The target is a signal transduction histidine kinase from Thiohalobacter.

Its sequence, possibly a single domain: MNRPSTNTAVTAEHPHRDVLEAALMYLMTRYTQKPCPGLARGIMHHLQMLLAHPDLADSPVDRSAYESLLNDWGLIAFEHNCPVHAAGAAGQSMH

The starting nanobody, numbered sequentially along its chain: DVQLQASGGGSVQAGGSLRLSCVASQNLGTPIVAGWYRQVPGSQRERVALIGLKNTDYAGSVEGRFTISRDNAKNSIYLQMNNLKPEDSAVYYCRALYDYVYWGQGTQVTVSS

This is the structural model for those sequences.
Amino acid sequence: MNRPSTNTAVTAEHPHRDVLEAALMYLMTRYTQKPCPGLARGIMHHLQMLLAHPDLADSPVDRSAYESLLNDWGLIAFEHNCPVHAAGAAGQSMH
Amino acid sequence: DVQLQASGGGSVQAGGSLRLSCVASQNLGTPIVAGWYRQVPGSQRERVALIGLKNTDYAGSVEGRFTISRDNAKNSIYLQMNNLKPEDSAVYYCRALYDYVYWGQGTQVTVSS
Repeated sequence: MNRPSTNTAVTAEHPHRDVLEAALMYLMTRYTQKPCPGLARGIMHHLQMLLAHPDLADSPVDRSAYESLLNDWGLIAFEHNCPVHAAGAAGQSMH
Repeated sequence: DVQLQASGGGSVQAGGSLRLSCVASQNLGTPIVAGWYRQVPGSQRERVALIGLKNTDYAGSVEGRFTISRDNAKNSIYLQMNNLKPEDSAVYYCRALYDYVYWGQGTQVTVSS
């Protein structure tokens, strides 16, 4: 318990959706500067965390927007993983 | 441990139909994106069809003839190929993104004139 008993309600505090949204915007901006697969997967994973966030449970418009972004960024992440030989499922970079 | 198993290839006359199937070896839920790619020897793999959470996308050369679909209860992704042409002959691969990207082994499609 932080010092919340001296302030308003303290019991329902979650990691804030605002933090996830700020991180998402930062990563998207970084992606426009230097596209890379790690940034695309990071963006996808933040969108997944937002869609699982309790604050979106009652926000169907916001959920729809984030689902559309997840669809788009999922495709971007998907295309970064270049098809390789029949054994390409390994996918891991050596670097 | 996770494998995608592609099947349904074969030989068919031009104008014929085939249906490719891609089955995940375990239940990973609904893929965020899945698709079919094809490759002719000496060329890069080319995208044929994708299915996302909200939409589908097709290569122009197959649009109107091919249909991608999925059955999440069977952990399966399908490619219905109608009005096949000799230029559709290739090895077809399925690919799906869950937590990571997974590839299936290829299935050969051969279309005779």

Every structure and every change in binding described here is predicted by computation, not measured.

The first design changes the nanobody's Arg95 to Lys and Tyr100 to Asp, both in CDR3, and the verdict is improved predicted binding. The starting nanobody has no reliable pose. Now Lys95 rests against the target's Phe78 and hydrogen-bonds to its backbone, while the negative Asp100 forms a salt bridge with the target's Arg41. Either change could be responsible, and together they give us the current lead.

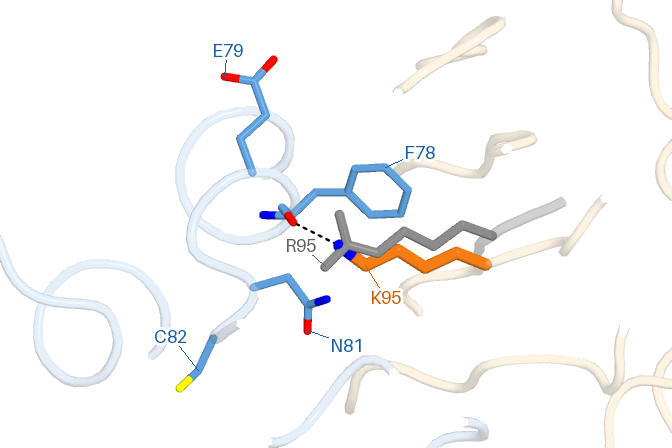
Arg95 to Lys near the target's Phe78 and Asn81, with the old side chain gray, the new one orange and target residues blue. These views use one predicted model apiece and draw its polar contacts as dashes; only those that persist from model to model count as bonds in the text.

Next, CDR1 takes Val33 to Leu and Gly35 to Gln. Judged against the current lead, this design's predicted hold is looser. Val33 sits against the target's Gly74, Leu75 and Phe78, and Gly35 grazes Phe78. With both enlarged, no dependable pose emerges, perhaps for lack of room.

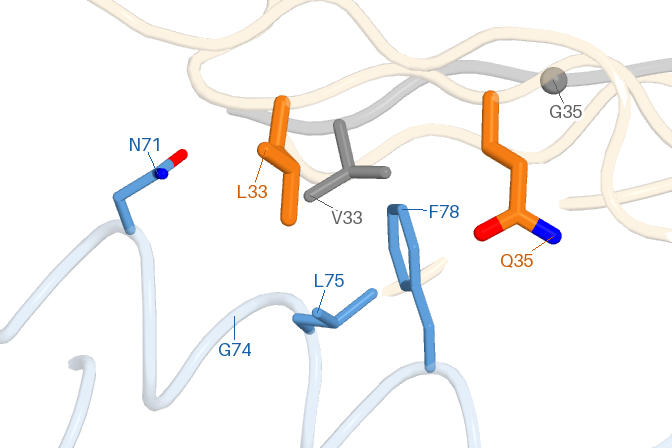
Val33 to Leu and Gly35 to Gln, with the target's Gly74, Leu75 and Phe78.

The short version for Val101 to Thr, in CDR3: likely no change in binding. Valine makes no lasting contact, and the similarly shaped threonine only brushes the target's Ala77. We keep valine.

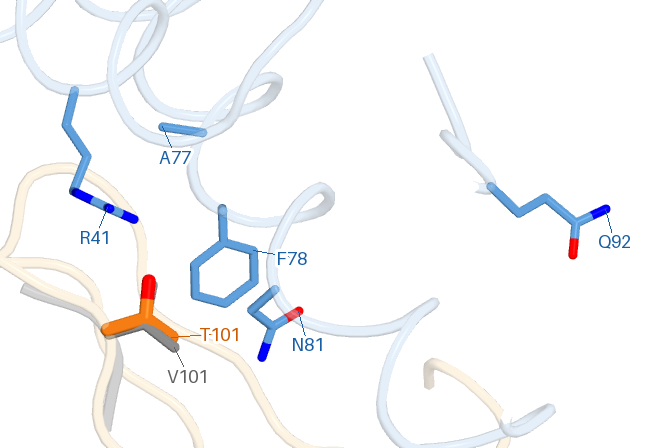
Val101 to Thr, with the target's Ala77 and Phe78.

What is modeled next is Gly52 to Ser, in CDR2, and it appears to enhance binding. Glycine hardly reaches the target's Asn71. Serine hydrogen-bonds to it and nestles against the target's Leu75, so a small polar side chain seems to fill useful space. This becomes the current lead.

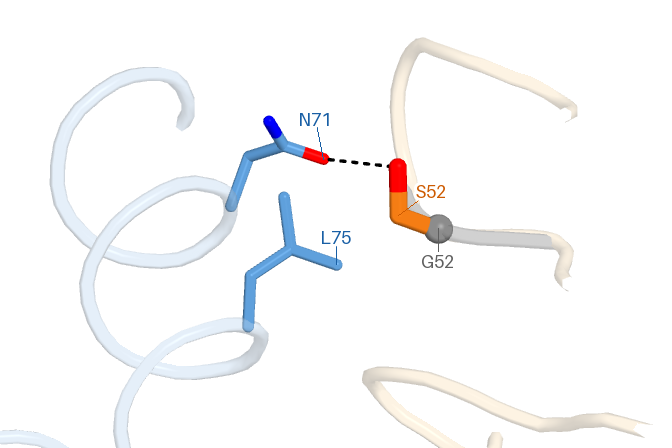
Gly52 to Ser, overlaid on the new pose, with the target's Asn71 and Leu75.

Lys95 to Tyr seems to diminish predicted affinity sharply. Lysine both lies against the target's Phe78 and bonds to its backbone, whereas tyrosine leaves no credible pose. A rigid ring probably cannot stand in for that flexible, positively charged chain.

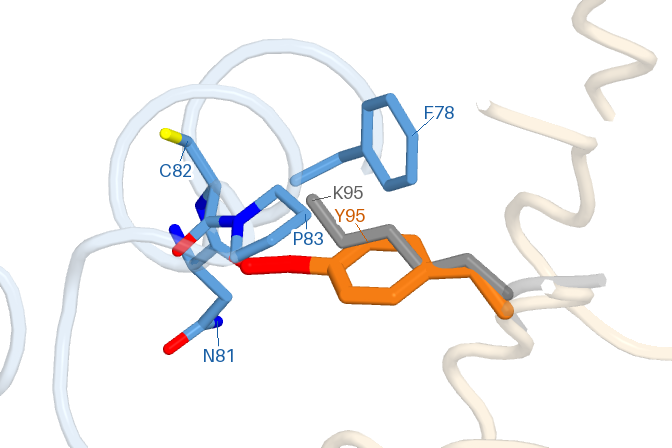
Lys95 to Tyr, with the target's Phe78 and Asn81.

Swapped into the current lead, Leu53 to Trp in CDR2 and Tyr98 to Ile in CDR3 impair predicted binding. Position 53 keeps its backbone hydrogen bond to the target's Asn71 but stops packing against Leu70. Position 98 trades a light touch on the target's Met44 for a backbone hydrogen bond to Gln48. The lost hydrophobic contact may outweigh that gain.

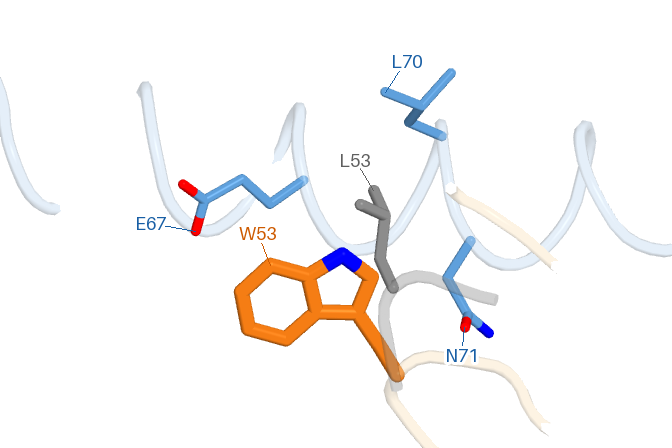
Leu53 to Trp, with the target's Leu70 and Asn71.

For Leu97 to Ile with Asp100 to Gly, both in CDR3, the computed verdict is reduced binding. Isoleucine keeps leucine's contacts with the target's Met44, Ala77 and Phe78 but misses Gly74. Glycine gives up the salt bridge to the target's Arg41, plausibly the greater cost, though this design cannot separate them.

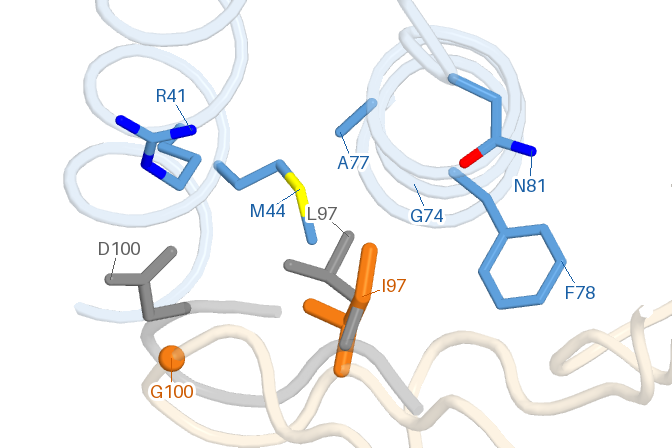
Leu97 to Ile and Asp100 to Gly, with the target's Arg41, Met44 and Phe78.

Now take Lys54 to Thr and Asn55 to Arg, in CDR2. Against the current lead, the modeled hold is looser. Lys54 hydrogen-bonds to the target's Ser68, packs against Asn71 and bonds to it through its own backbone. Threonine manages only a hydrogen bond to Asn71, which position 55 merely skims either way. The nanobody's Ser52 and Leu53 also lose contacts, suggesting the whole loop sits less well.

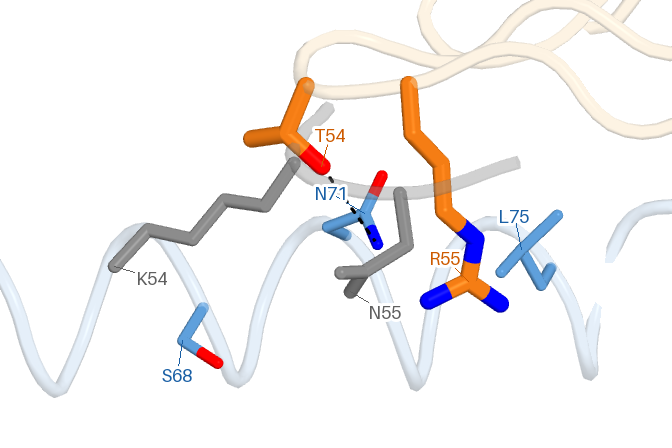
Lys54 to Thr and Asn55 to Arg, with the target's Ser68 and Asn71.

The short version for Pro31 to Ile, Leu97 to Ile, Tyr98 to Leu and Val101 to Asn: likely better binding. Position 31, in CDR1, stays off the target, position 98 remains marginal, and Ile97 again misses the target's Gly74. Asn101, though, uses its polar side chain where valine had none, hydrogen-bonding to the backbone of the target's Ala77. The nanobody's Ile32 and Asp100 also gain packing against the target's Gln48 and Arg41, respectively. Credit belongs to the set, which becomes the current lead.

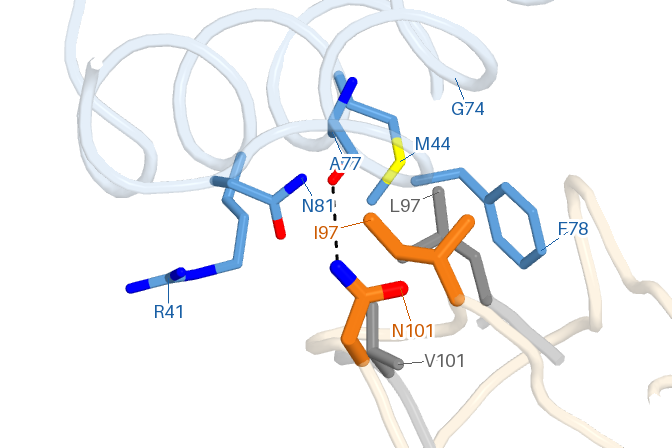
Leu97 to Ile and Val101 to Asn, with the target's Met44, Ala77 and Phe78.

Here we model Val33 to Tyr, and it appears to impair binding severely. Tyrosine touches the same target residues, Gly74, Leu75 and Phe78, while the nanobody's Leu53 loses its packing against the target's Asn71. That hardly explains so large a drop, but crowding would fit the earlier leucine design too.

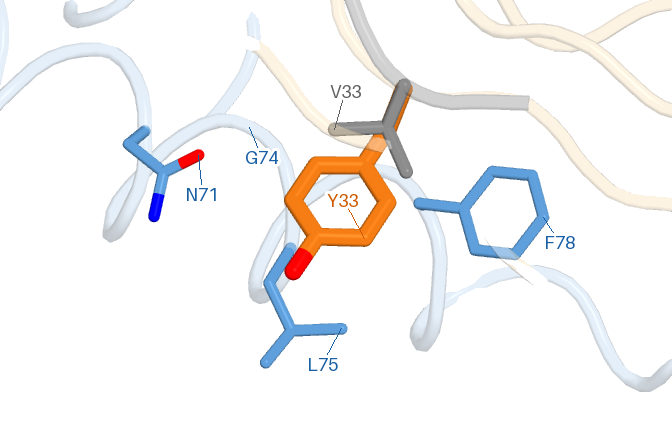
Val33 to Tyr, overlaid on the new pose, with the target's Gly74, Leu75 and Phe78.

Together, Gly29 to Ser, Lys95 to Arg, Ile97 to Leu and Leu98 to Phe seem to diminish predicted affinity. Position 29, in CDR1, stays clear of the target. Arg95 keeps lysine's contacts with the target's Phe78, Leu97 regains Gly74, and Phe98 only grazes Met44. The nanobody's Leu50 picks up the target's Leu75, while Ile32 lets go of Gln48. These exchanges offer no clear explanation.

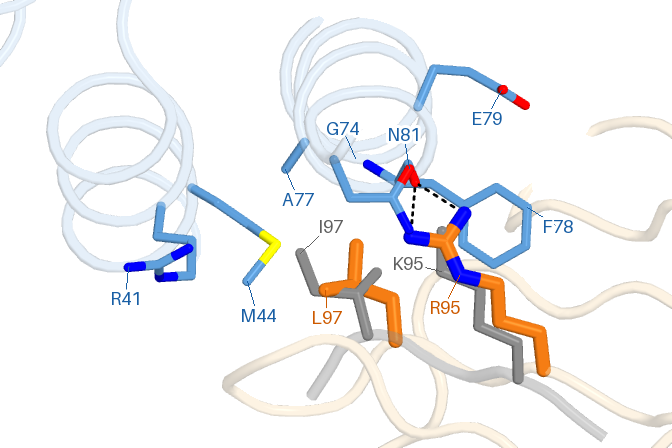
Ile97 to Leu and Lys95 to Arg, with the target's Met44, Gly74 and Phe78.

Introduced into the current lead, Lys54 to Arg and Ile97 to Phe leave predicted binding about the same. Arginine, also long and positive, reproduces lysine's contacts with the target's Ser68 and Asn71. Phenylalanine keeps isoleucine's contacts and reaches the target's Arg41, while the nanobody's Ile32 loses Gln48. Both changes seem tolerated, but neither is carried forward.

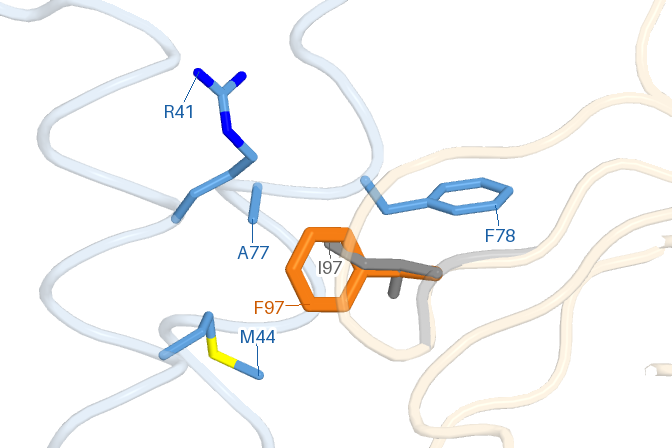
Ile97 to Phe, overlaid on the new pose, with the target's Arg41, Met44 and Phe78.

The verdict on Ala96 to Ser, in CDR3, is greatly reduced predicted binding. Both residues scarcely touch the target's Phe78, yet the pose moves. The nanobody's Lys95 gains contact with the target's Cys82 but loses its hydrogen bond to Phe78, and the nanobody's Ile32 and Asp100 lose packing. Alanine may matter by supporting the loop's shape.

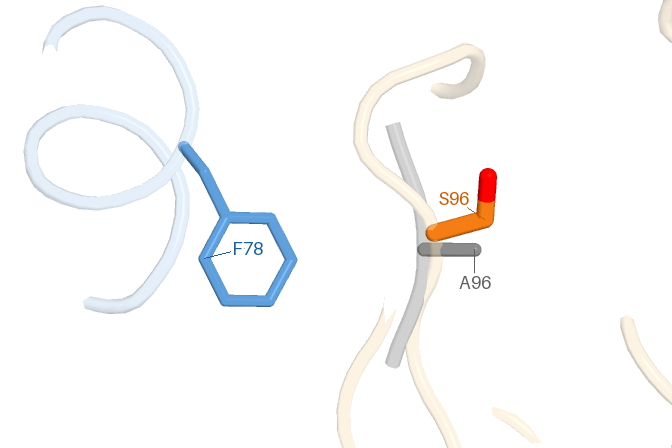
Ala96 to Ser, overlaid on the new pose, with the target's Phe78.

Next come Leu28 to Asn and Thr30 to Arg in CDR1, with Asp57 to Thr and Tyr58 to Phe in CDR2. Compared with the current lead, the predicted hold is firmer. Only position 30 meets the target, brushing Gln48 and now Leu70 too. Elsewhere, the nanobody's Lys95 gains a hydrogen bond to the target's Asn81, and Asn101 bonds to the backbone of the target's Phe78 and His80, although Lys54 stops packing against Ser68. The benefit looks indirect, and all four changes enter the current lead.

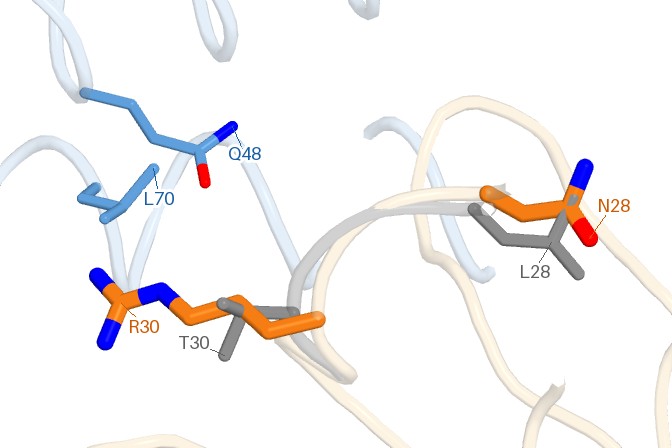
Thr30 to Arg and Leu28 to Asn, overlaid on the new pose, with the target's Gln48 and Leu70.

The short version for Tyr102 to Ala, in CDR3: likely much worse binding. Neither residue makes steady contact with the target, but the pose shifts. The nanobody's Arg30 gains a salt bridge to the target's Glu67, while Lys95 loses its bond to Asn81. The ring may brace CDR3.

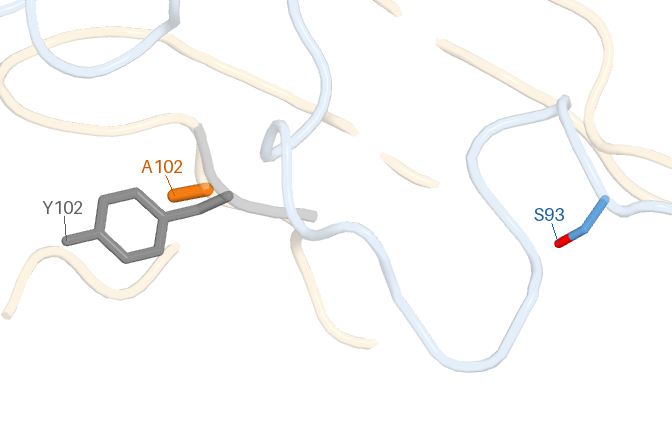
Tyr102 to Ala, with the target's Ser93.

This time we model Lys95 to Trp with Asn101 to Phe, and the pair appears to impair binding drastically. The original residues hydrogen-bond along the target's stretch from Ala77 to Asn81, where a helix gives way to a loop. With two bulky rings, no trustworthy pose remains, probably because they cannot supply that network.

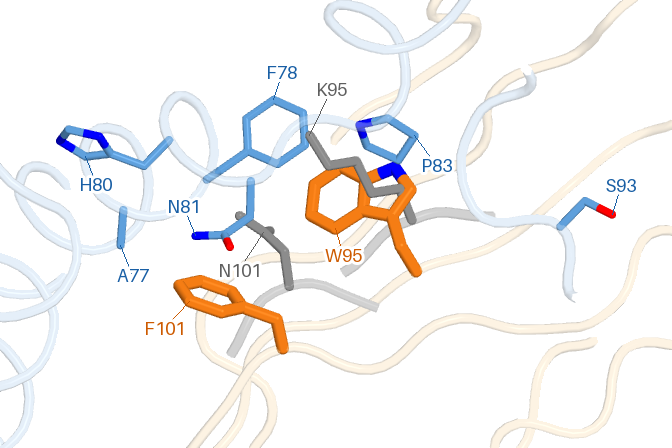
Lys95 to Trp and Asn101 to Phe, with the target's Ala77, Phe78, His80 and Asn81.

Ala96 to Met seems to diminish predicted affinity. Methionine, like alanine, only skims the target's Phe78. The nanobody's Arg30 pairs with the target's Glu67, but Ile32 loses the target's Met44, and Asn101 its bond to His80. As with serine, the effects surface elsewhere, suggesting a structural role for alanine.

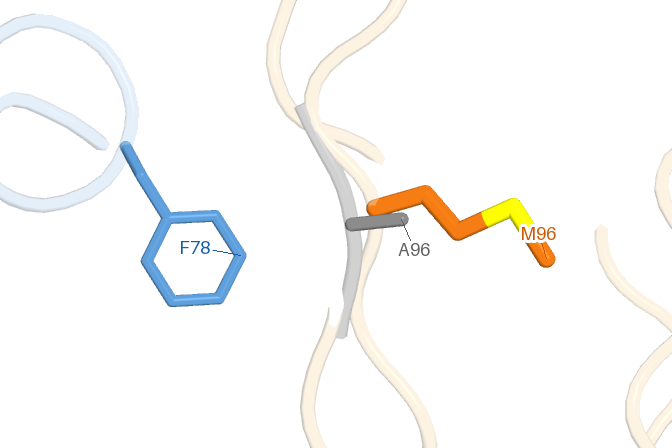
Ala96 to Met, with the target's Phe78.

The best design overall is therefore the current lead, completed by the changes at positions 28, 30, 57 and 58. It has a confidently modeled interface and is predicted to bind far better than the start.

Its sequence: DVQLQASGGGSVQAGGSLRLSCVASQNNGRIIVAGWYRQVPGSQRERVALISLKNTTFAGSVEGRFTISRDNAKNSIYLQMNNLKPEDSAVYYCKAILDDNYWGQGTQVTVSS

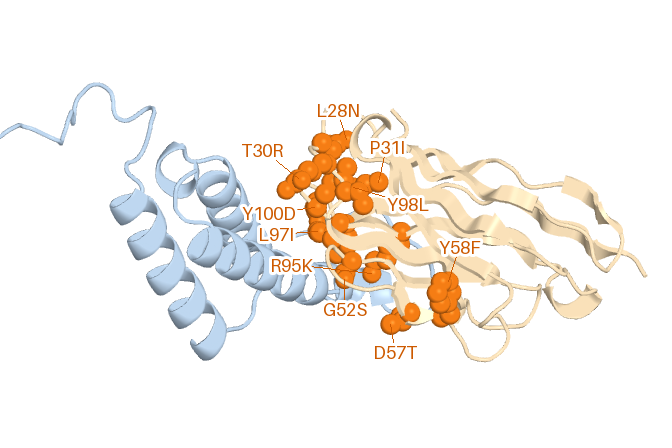
The final complex, with the target pale blue, the nanobody pale orange and side chains that differ from the start as orange spheres.

So what does this target want? The predictions favor hydrophobic cover around its Phe78, supplied by the nanobody's Val33, Ile97, Leu50 and framework Tyr37, with Ile32 against the target's Met44, Gln48 and Leu70. Position 33 does best with compact valine, while 97 seems to accept several hydrophobic shapes.

Around that core, they favor polar partners. The nanobody's Lys95 and Asn101 hydrogen-bond at the end of the target's helix. Small, polar Ser52, hydrophobic Leu53 and a long, positive residue at 54 gather around the target's Asn71. Asp100 pairs with the target's Arg41, and framework Arg47, never varied, with the target's Glu79.

The predictions argue against aromatic rings at 33 and 95, and, from combined changes only, against tryptophan at 53, threonine at 54, glycine at 100 and phenylalanine at 101. They also favor keeping Ala96 and Tyr102, which make little or no contact yet appear to hold the binding loop in place.